Researcher: The target is a carrier domain-containing protein from Pseudomonadota.

Target sequence: MQLNFENLRPQIAKALDIDPADLEPTTILSGNEKWDSFAVLSVVALVTEHTGKQLTLPDVAKLGAVSDLVGLVQKLKGN

Starting minibinder: SNSVSQKKIKKLLEKLLKEVKEYPEYPLAKIMIKIIKRLLKDEEYFRKNPRRLYRMLEIYAKEHPDSEAAKEIKKLLQ

Modeller: Every structure and every effect on binding here is a computed prediction, with no experiment behind it.

Researcher: What do R52A and R55K do together to the starting binder?

Modeller: They are predicted to be severely damaging. In the binder's fourth helix, Arg52 forms a salt bridge with target Asp36, rests against Asp17 and Phe38, and hydrogen-bonds to the backbone of Ala15 and Lys34. Binder Arg55 hydrogen-bonds to the backbone of target Lys14. The candidate has no reliable placement on the target. Alanine cannot replace arginine's charge or reach, though either change could be responsible. The starting design remains the incumbent.

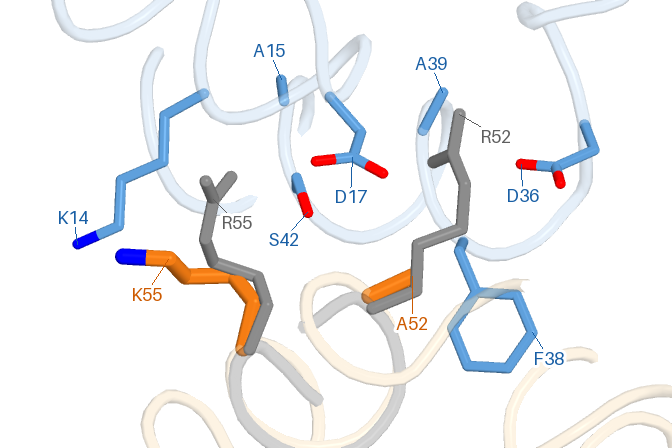
R52A and R55K laid onto the earlier pose near target Lys14, Asp36 and Phe38, with old side chains gray, new ones orange and target residues blue. These views use one predicted model apiece and draw its polar contacts as dashes; the description keeps to bonds found in a majority of the models.

Researcher: How about I35D with E58K?

Modeller: The modelled interaction gets much weaker. Binder Ile35, in the second helix, sits against target Ser37 and Phe38, while binder Glu58 grazes target Lys14. No dependable pose emerges. Aspartate may put a charge where a nonpolar surface is needed, and the new lysine may repel Lys14, but the two effects cannot be separated.

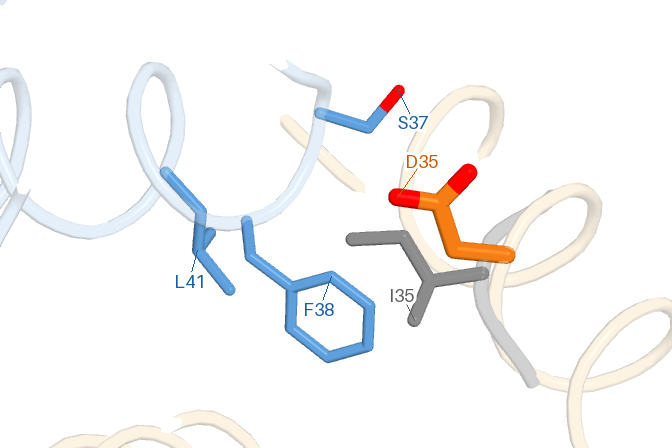
I35D laid onto the earlier pose beside target Ser37, Phe38 and Leu41.

Researcher: And L28E with I35E?

Modeller: This pair is predicted to be very damaging, and its position on the target is uncertain. Binder Leu28 lies against target Leu41 and Val44, so both changes put carboxylates near nonpolar side chains. Shielding those charges from water is probably costly.

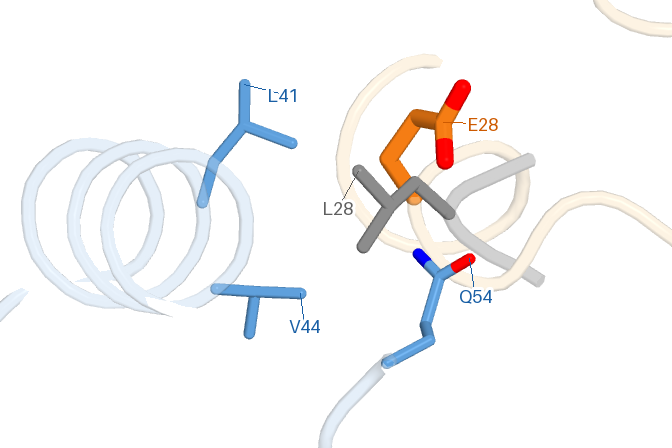
L28E laid onto the earlier pose near target Leu41, Val44 and Gln54.

Researcher: What happens with L28A and Y45F?

Modeller: The modelled interaction gets stronger, and this candidate becomes the incumbent. Binder Ala28 only brushes target Leu41, while Phe45, in the binder's third helix, keeps the tyrosine's contact with target Phe38. Binder Ile31 newly reaches target Leu57. A smaller residue at 28 may let the helix settle better, or losing the hydroxyl may suit the aromatic contact. Neither change can take the credit alone.

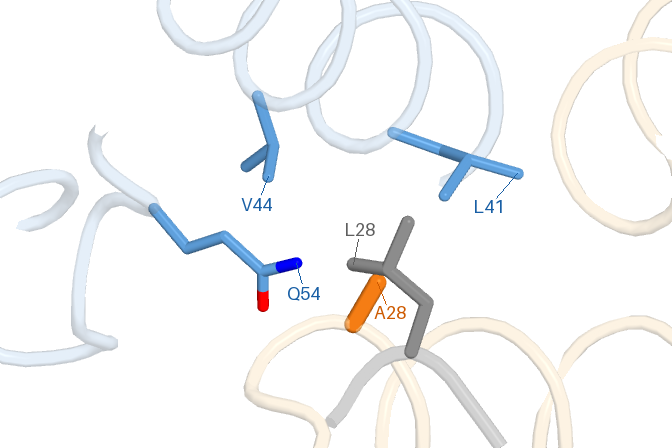
L28A beside target Leu41, Val44 and Gln54.

Researcher: What about I35V plus I59S?

Modeller: The predicted damage is large, with no trustworthy pose. Binder Ile59, in the fourth helix, covers target Leu41 and Ala45, and serine is small and polar. Valine also trims a carbon from the side chain facing target Ser37 and Phe38. Shrinking both plausibly removes too much hydrophobic contact.

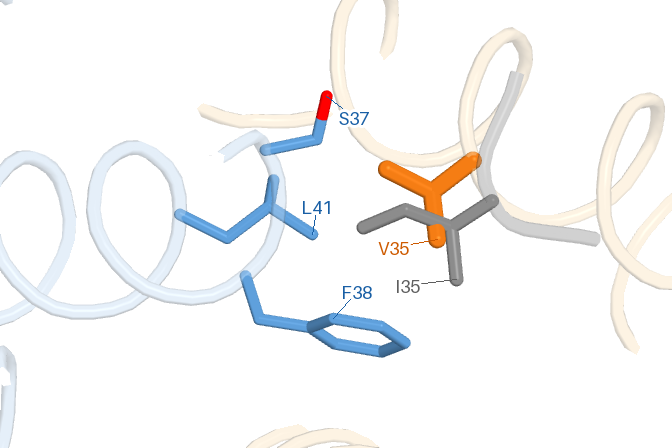
I35V near target Ser37, Phe38 and Leu41.

Researcher: How does P27L fare?

Modeller: It is predicted to be highly advantageous and joins the incumbent. Early in the binder's second helix, Pro27 touches target Gln54. Leucine instead lies against target Thr56 and Leu57, while binder Ile31 gives up its contact with Leu57. The longer nonpolar side chain seems to fit this edge of the site better.

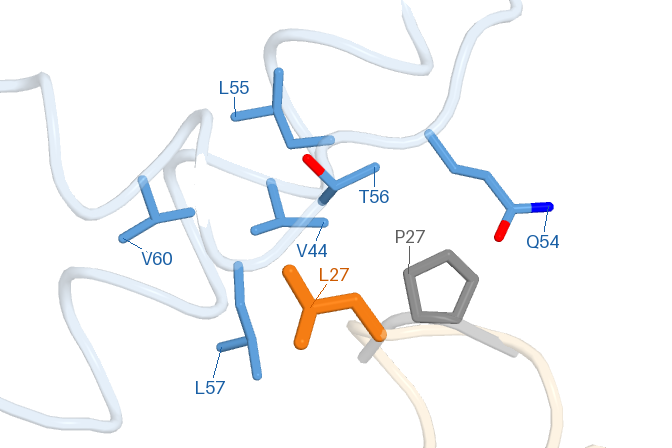
P27L with target Gln54, Thr56 and Leu57.

Researcher: What do L53F and R55V do?

Modeller: They are predicted to be tolerated, with no real gain, so the incumbent stays. Either residue at binder position 53 only skims target Phe38. Val55 loses the arginine's hydrogen bond to the backbone of target Lys14, but also takes a positive charge away from that lysine. Binder Glu58 now pairs with Lys14, Arg52 bonds to the backbone of target Ala15, and Asn49 meets target Phe38. These gains may offset the loss.

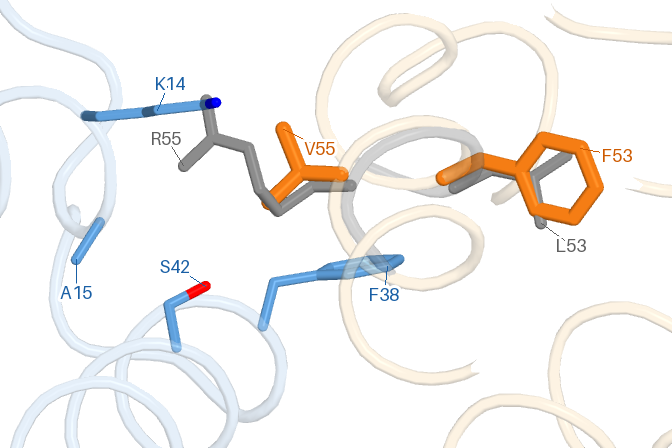
R55V and L53F near target Lys14, Phe38 and Ser42.

Researcher: And A70G?

Modeller: The modelled interaction is essentially unchanged, and the incumbent keeps alanine. This position in the binder's fifth helix has no lasting contact with the target in either form.

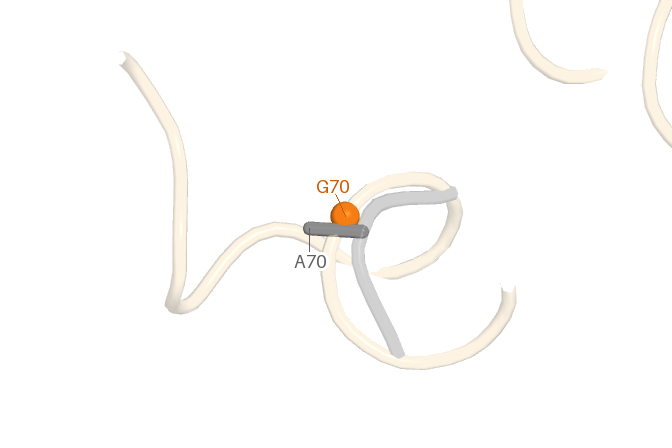
A70G, with no target residue close enough to draw.

Researcher: What about A28V?

Modeller: The modelled interaction gets weaker. Binder Ala28 hardly reaches target Leu41 and Val44, whereas valine presses against both, so more contact does not mean a better design. Valine branches close to the backbone, which may crowd this spot and generally suits a helix less than alanine does.

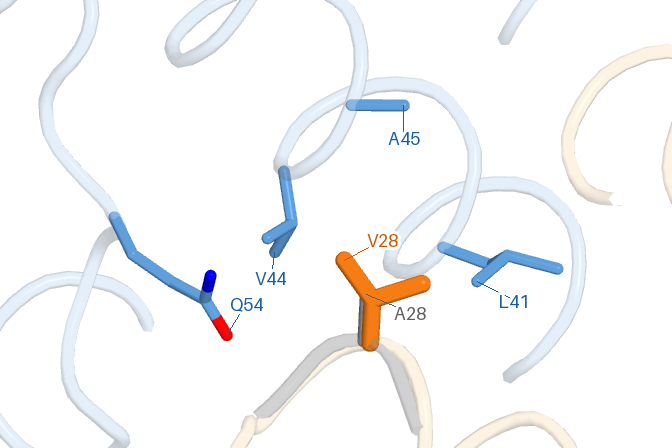
A28V facing target Leu41 and Val44.

Researcher: How does R52L turn out?

Modeller: It is predicted to be strongly damaging. Leucine still touches target Phe38, but the salt bridge to Asp36 is gone. Binder Ile31 and Ile35 both lose target Ser37, and Ile35 loses Phe38 as well, although binder Arg55 picks it up. This single change suggests that the charge pair helps hold the neighbouring packing in place.

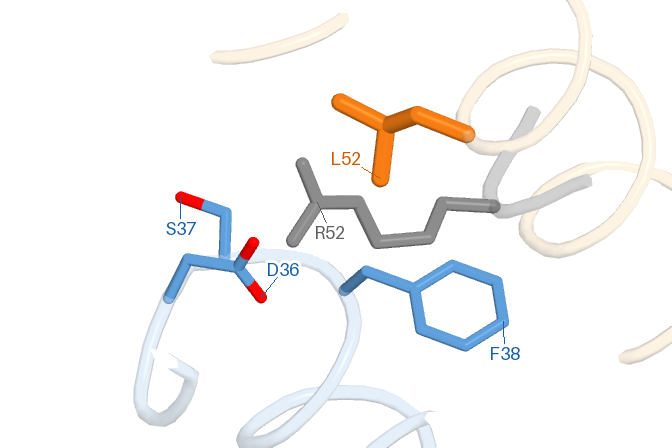
R52L beside target Asp36, Ser37 and Phe38.

Researcher: What about L27F with R55M?

Modeller: The pair weakens the modelled interaction. Binder Phe27 keeps target Thr56 and Leu57 and adds Val40, Val44 and Val60. Binder Met55 rests on target Ser42, giving up the hydrogen bond to Lys14. That bond is also absent in the tolerated R55V candidate, so the ring's bulk is a suspect, though methionine could contribute.

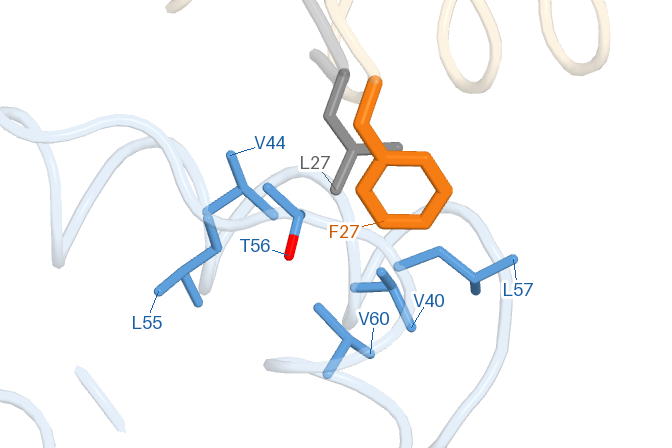
L27F among target Val40, Val44, Thr56, Leu57 and Val60.

Researcher: And I35E alone?

Modeller: It is predicted to be damaging. Glutamate stays against target Ser37 and Phe38 and hydrogen-bonds to the serine, and binder Glu58 pairs with target Lys14. However, binder Leu27 loses target Leu57, and binder Arg55 loses its backbone hydrogen bond. The new polar contacts apparently do not repay the cost of a charge beside Phe38.

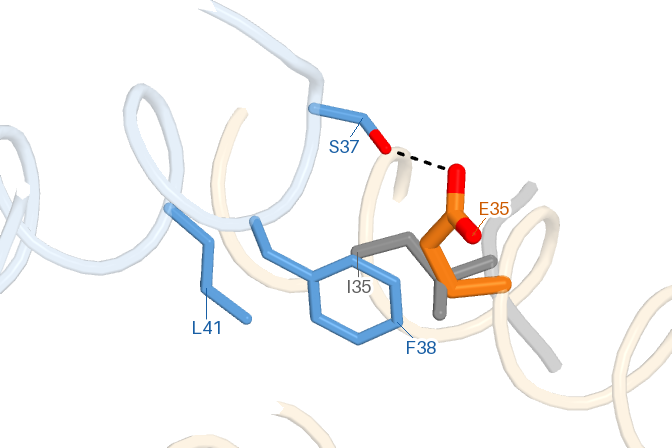
I35E against target Ser37, Phe38 and Leu41.

Researcher: What does K62I do?

Modeller: It is predicted to be tolerated, and the incumbent stands. Lys62, in the binder's fourth helix, forms a salt bridge with target Glu49, while isoleucine makes no steady contact. Charge pairs at the rim of an interface often add little because water competes for them, which may apply here.

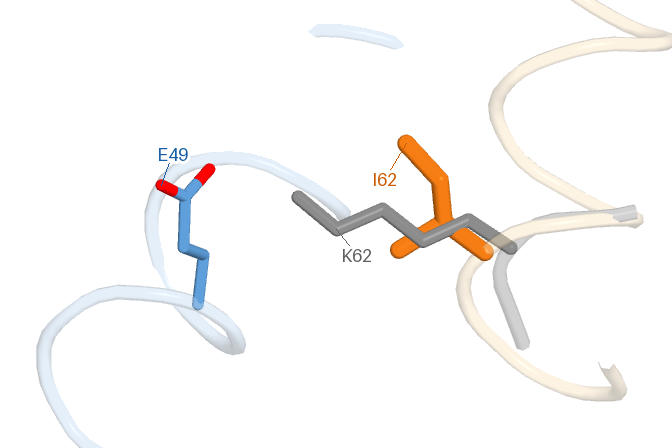
K62I near target Glu49.

Researcher: How about L27M with K34L?

Modeller: The modelled interaction gets weaker. Binder Met27 keeps target Leu57, trades Thr56 for Val44, and makes a backbone hydrogen bond to Gln54. Binder Lys34 just brushes target Ser37, and leucine loses even that, while binder Glu58 pairs with target Lys14. Flexible methionine may fit less snugly than leucine, but the contacts do not settle which change is at fault.

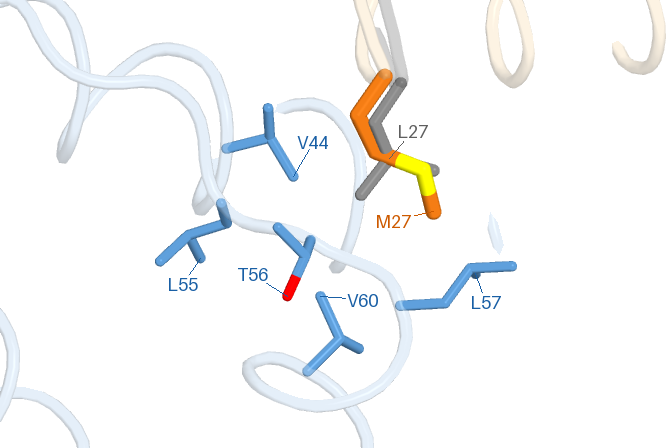
L27M near target Val44, Thr56 and Leu57.

Researcher: What happens with Y26S and L53A?

Modeller: The prediction stays about level, so neither is kept. Tyr26, in a binder loop, leans on target Gln54, which serine scarcely reaches. Binder Ala53 skims target Phe38 as leucine does, and binder Asn49 gains contact with that ring. Neither large side chain appears essential.

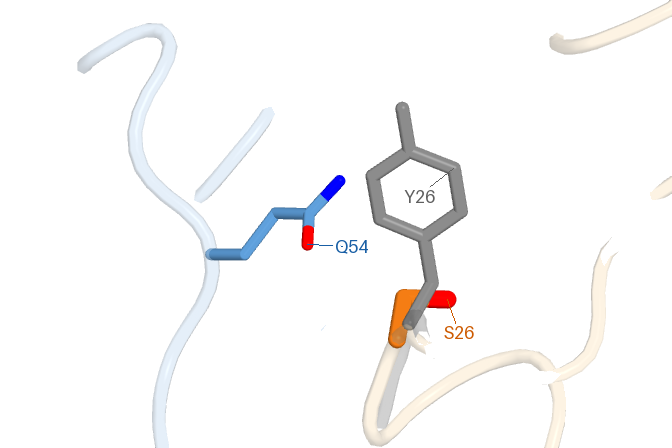
Y26S beside target Gln54.

Researcher: And Y26F with I35T?

Modeller: The modelled interaction gets far weaker. Binder Phe26 preserves the contact with target Gln54. Binder Thr35 still touches target Phe38, now joined by binder Met56, but meets Ser37 through a hydrogen bond in place of packing. Since position 26 accepts even serine in another pairing, the smaller, more polar threonine is the likelier cause.

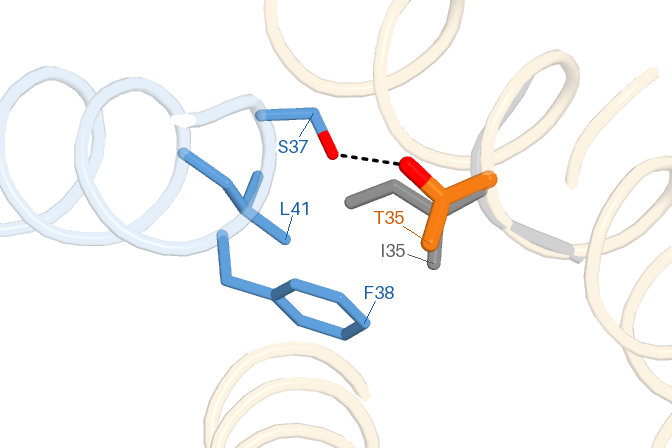
I35T by target Ser37, Phe38 and Leu41.

Researcher: What about L53H?

Modeller: It is predicted to be tolerated without improving on the incumbent. Histidine makes fuller contact with target Phe38 than the binder's leucine does, to no evident benefit. With phenylalanine and alanine also accepted in paired changes, position 53 looks permissive.

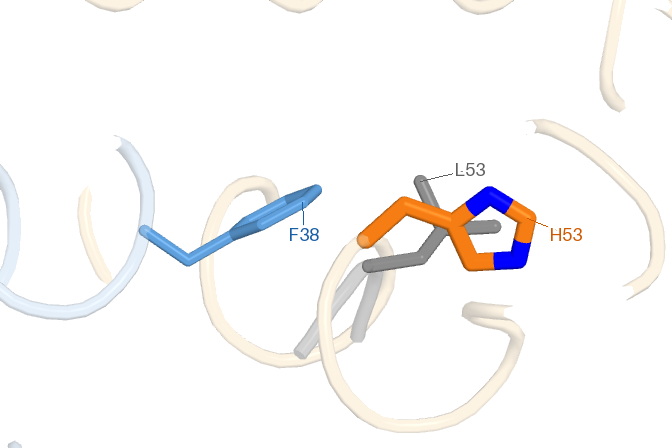
L53H next to target Phe38.

Researcher: How do K30Q and Y54L fare?

Modeller: They are predicted to be advantageous, and both enter the incumbent. Neither binder position, 30 in the second helix or 54 in the fourth, steadily touches the target before or after. Binder Asn49 gains contact with target Phe38, but that also happens in candidates that bring no gain. The contacts leave this result unexplained, although an effect on the binder's own fold is possible.

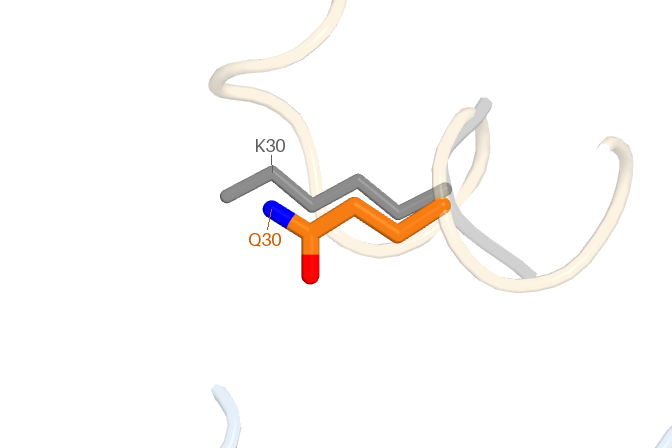
K30Q, with no target residue near enough to draw.

Researcher: What do L27M and I31P do?

Modeller: They are predicted to do heavy damage. Binder Met27 touches target Val44, Leu55 and Leu57 and makes a backbone hydrogen bond to Gln54, but leaves Thr56. Binder Pro31 keeps target Ser37 and Leu41 while losing Val40. Proline lacks the backbone hydrogen a helix needs and may distort the second helix, though methionine may share the blame.

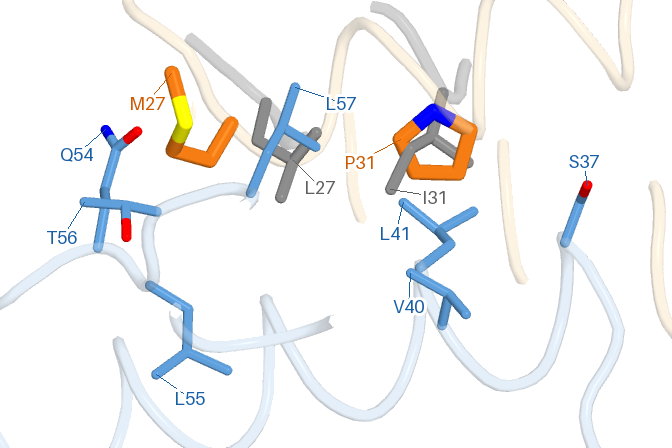
L27M and I31P near target Ser37, Val40, Leu41 and Leu57.

Researcher: Which design is best overall?

Modeller: The incumbent carrying P27L, L28A, K30Q, Y45F and Y54L. Its modelled interaction is much stronger than the starting design's, and its interface is predicted with confidence.

Final sequence: SNSVSQKKIKKLLEKLLKEVKEYPEYLAAQIMIKIIKRLLKDEEFFRKNPRRLLRMLEIYAKEHPDSEAAKEIKKLLQ

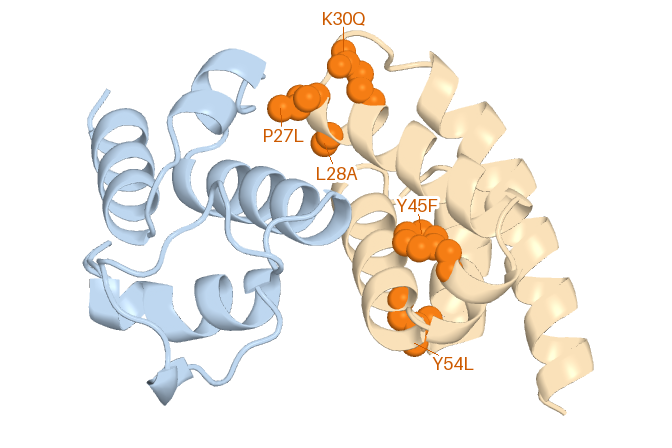
The final complex, with the target pale blue, the binder pale orange and side chains that differ from the start as orange spheres.

Researcher: What does this target want from a binder?

Modeller: The predictions favor nonpolar cover for the target helix bearing Ser37, Phe38, Val40, Leu41 and Ala45. The binder supplies it through Ile31, Met32, Ile35, Phe45, Met56 and Ile59, although Met32 and Met56 are never varied and, of the rest, only Ile35 is changed alone. They also favor leucine at binder position 27 against target Thr56 and Leu57, a small alanine at 28, and arginine at 52 to pair with target Asp36.

Binder positions 26, 53, 55, 62 and 70 appear more forgiving. Binder Arg51 pairs with target Asp17, but its importance is untested. Gln30 and Leu54 in the binder are favored as a pair, for reasons that remain unclear.

The predictions argue against charged or polar residues at binder position 35, valine at 28 and loss of Arg52. Less certainly, from paired changes, they argue against phenylalanine or methionine at 27, proline at 31 and serine at 59. On this target, extra contacts alone are a poor guide to predicted binding.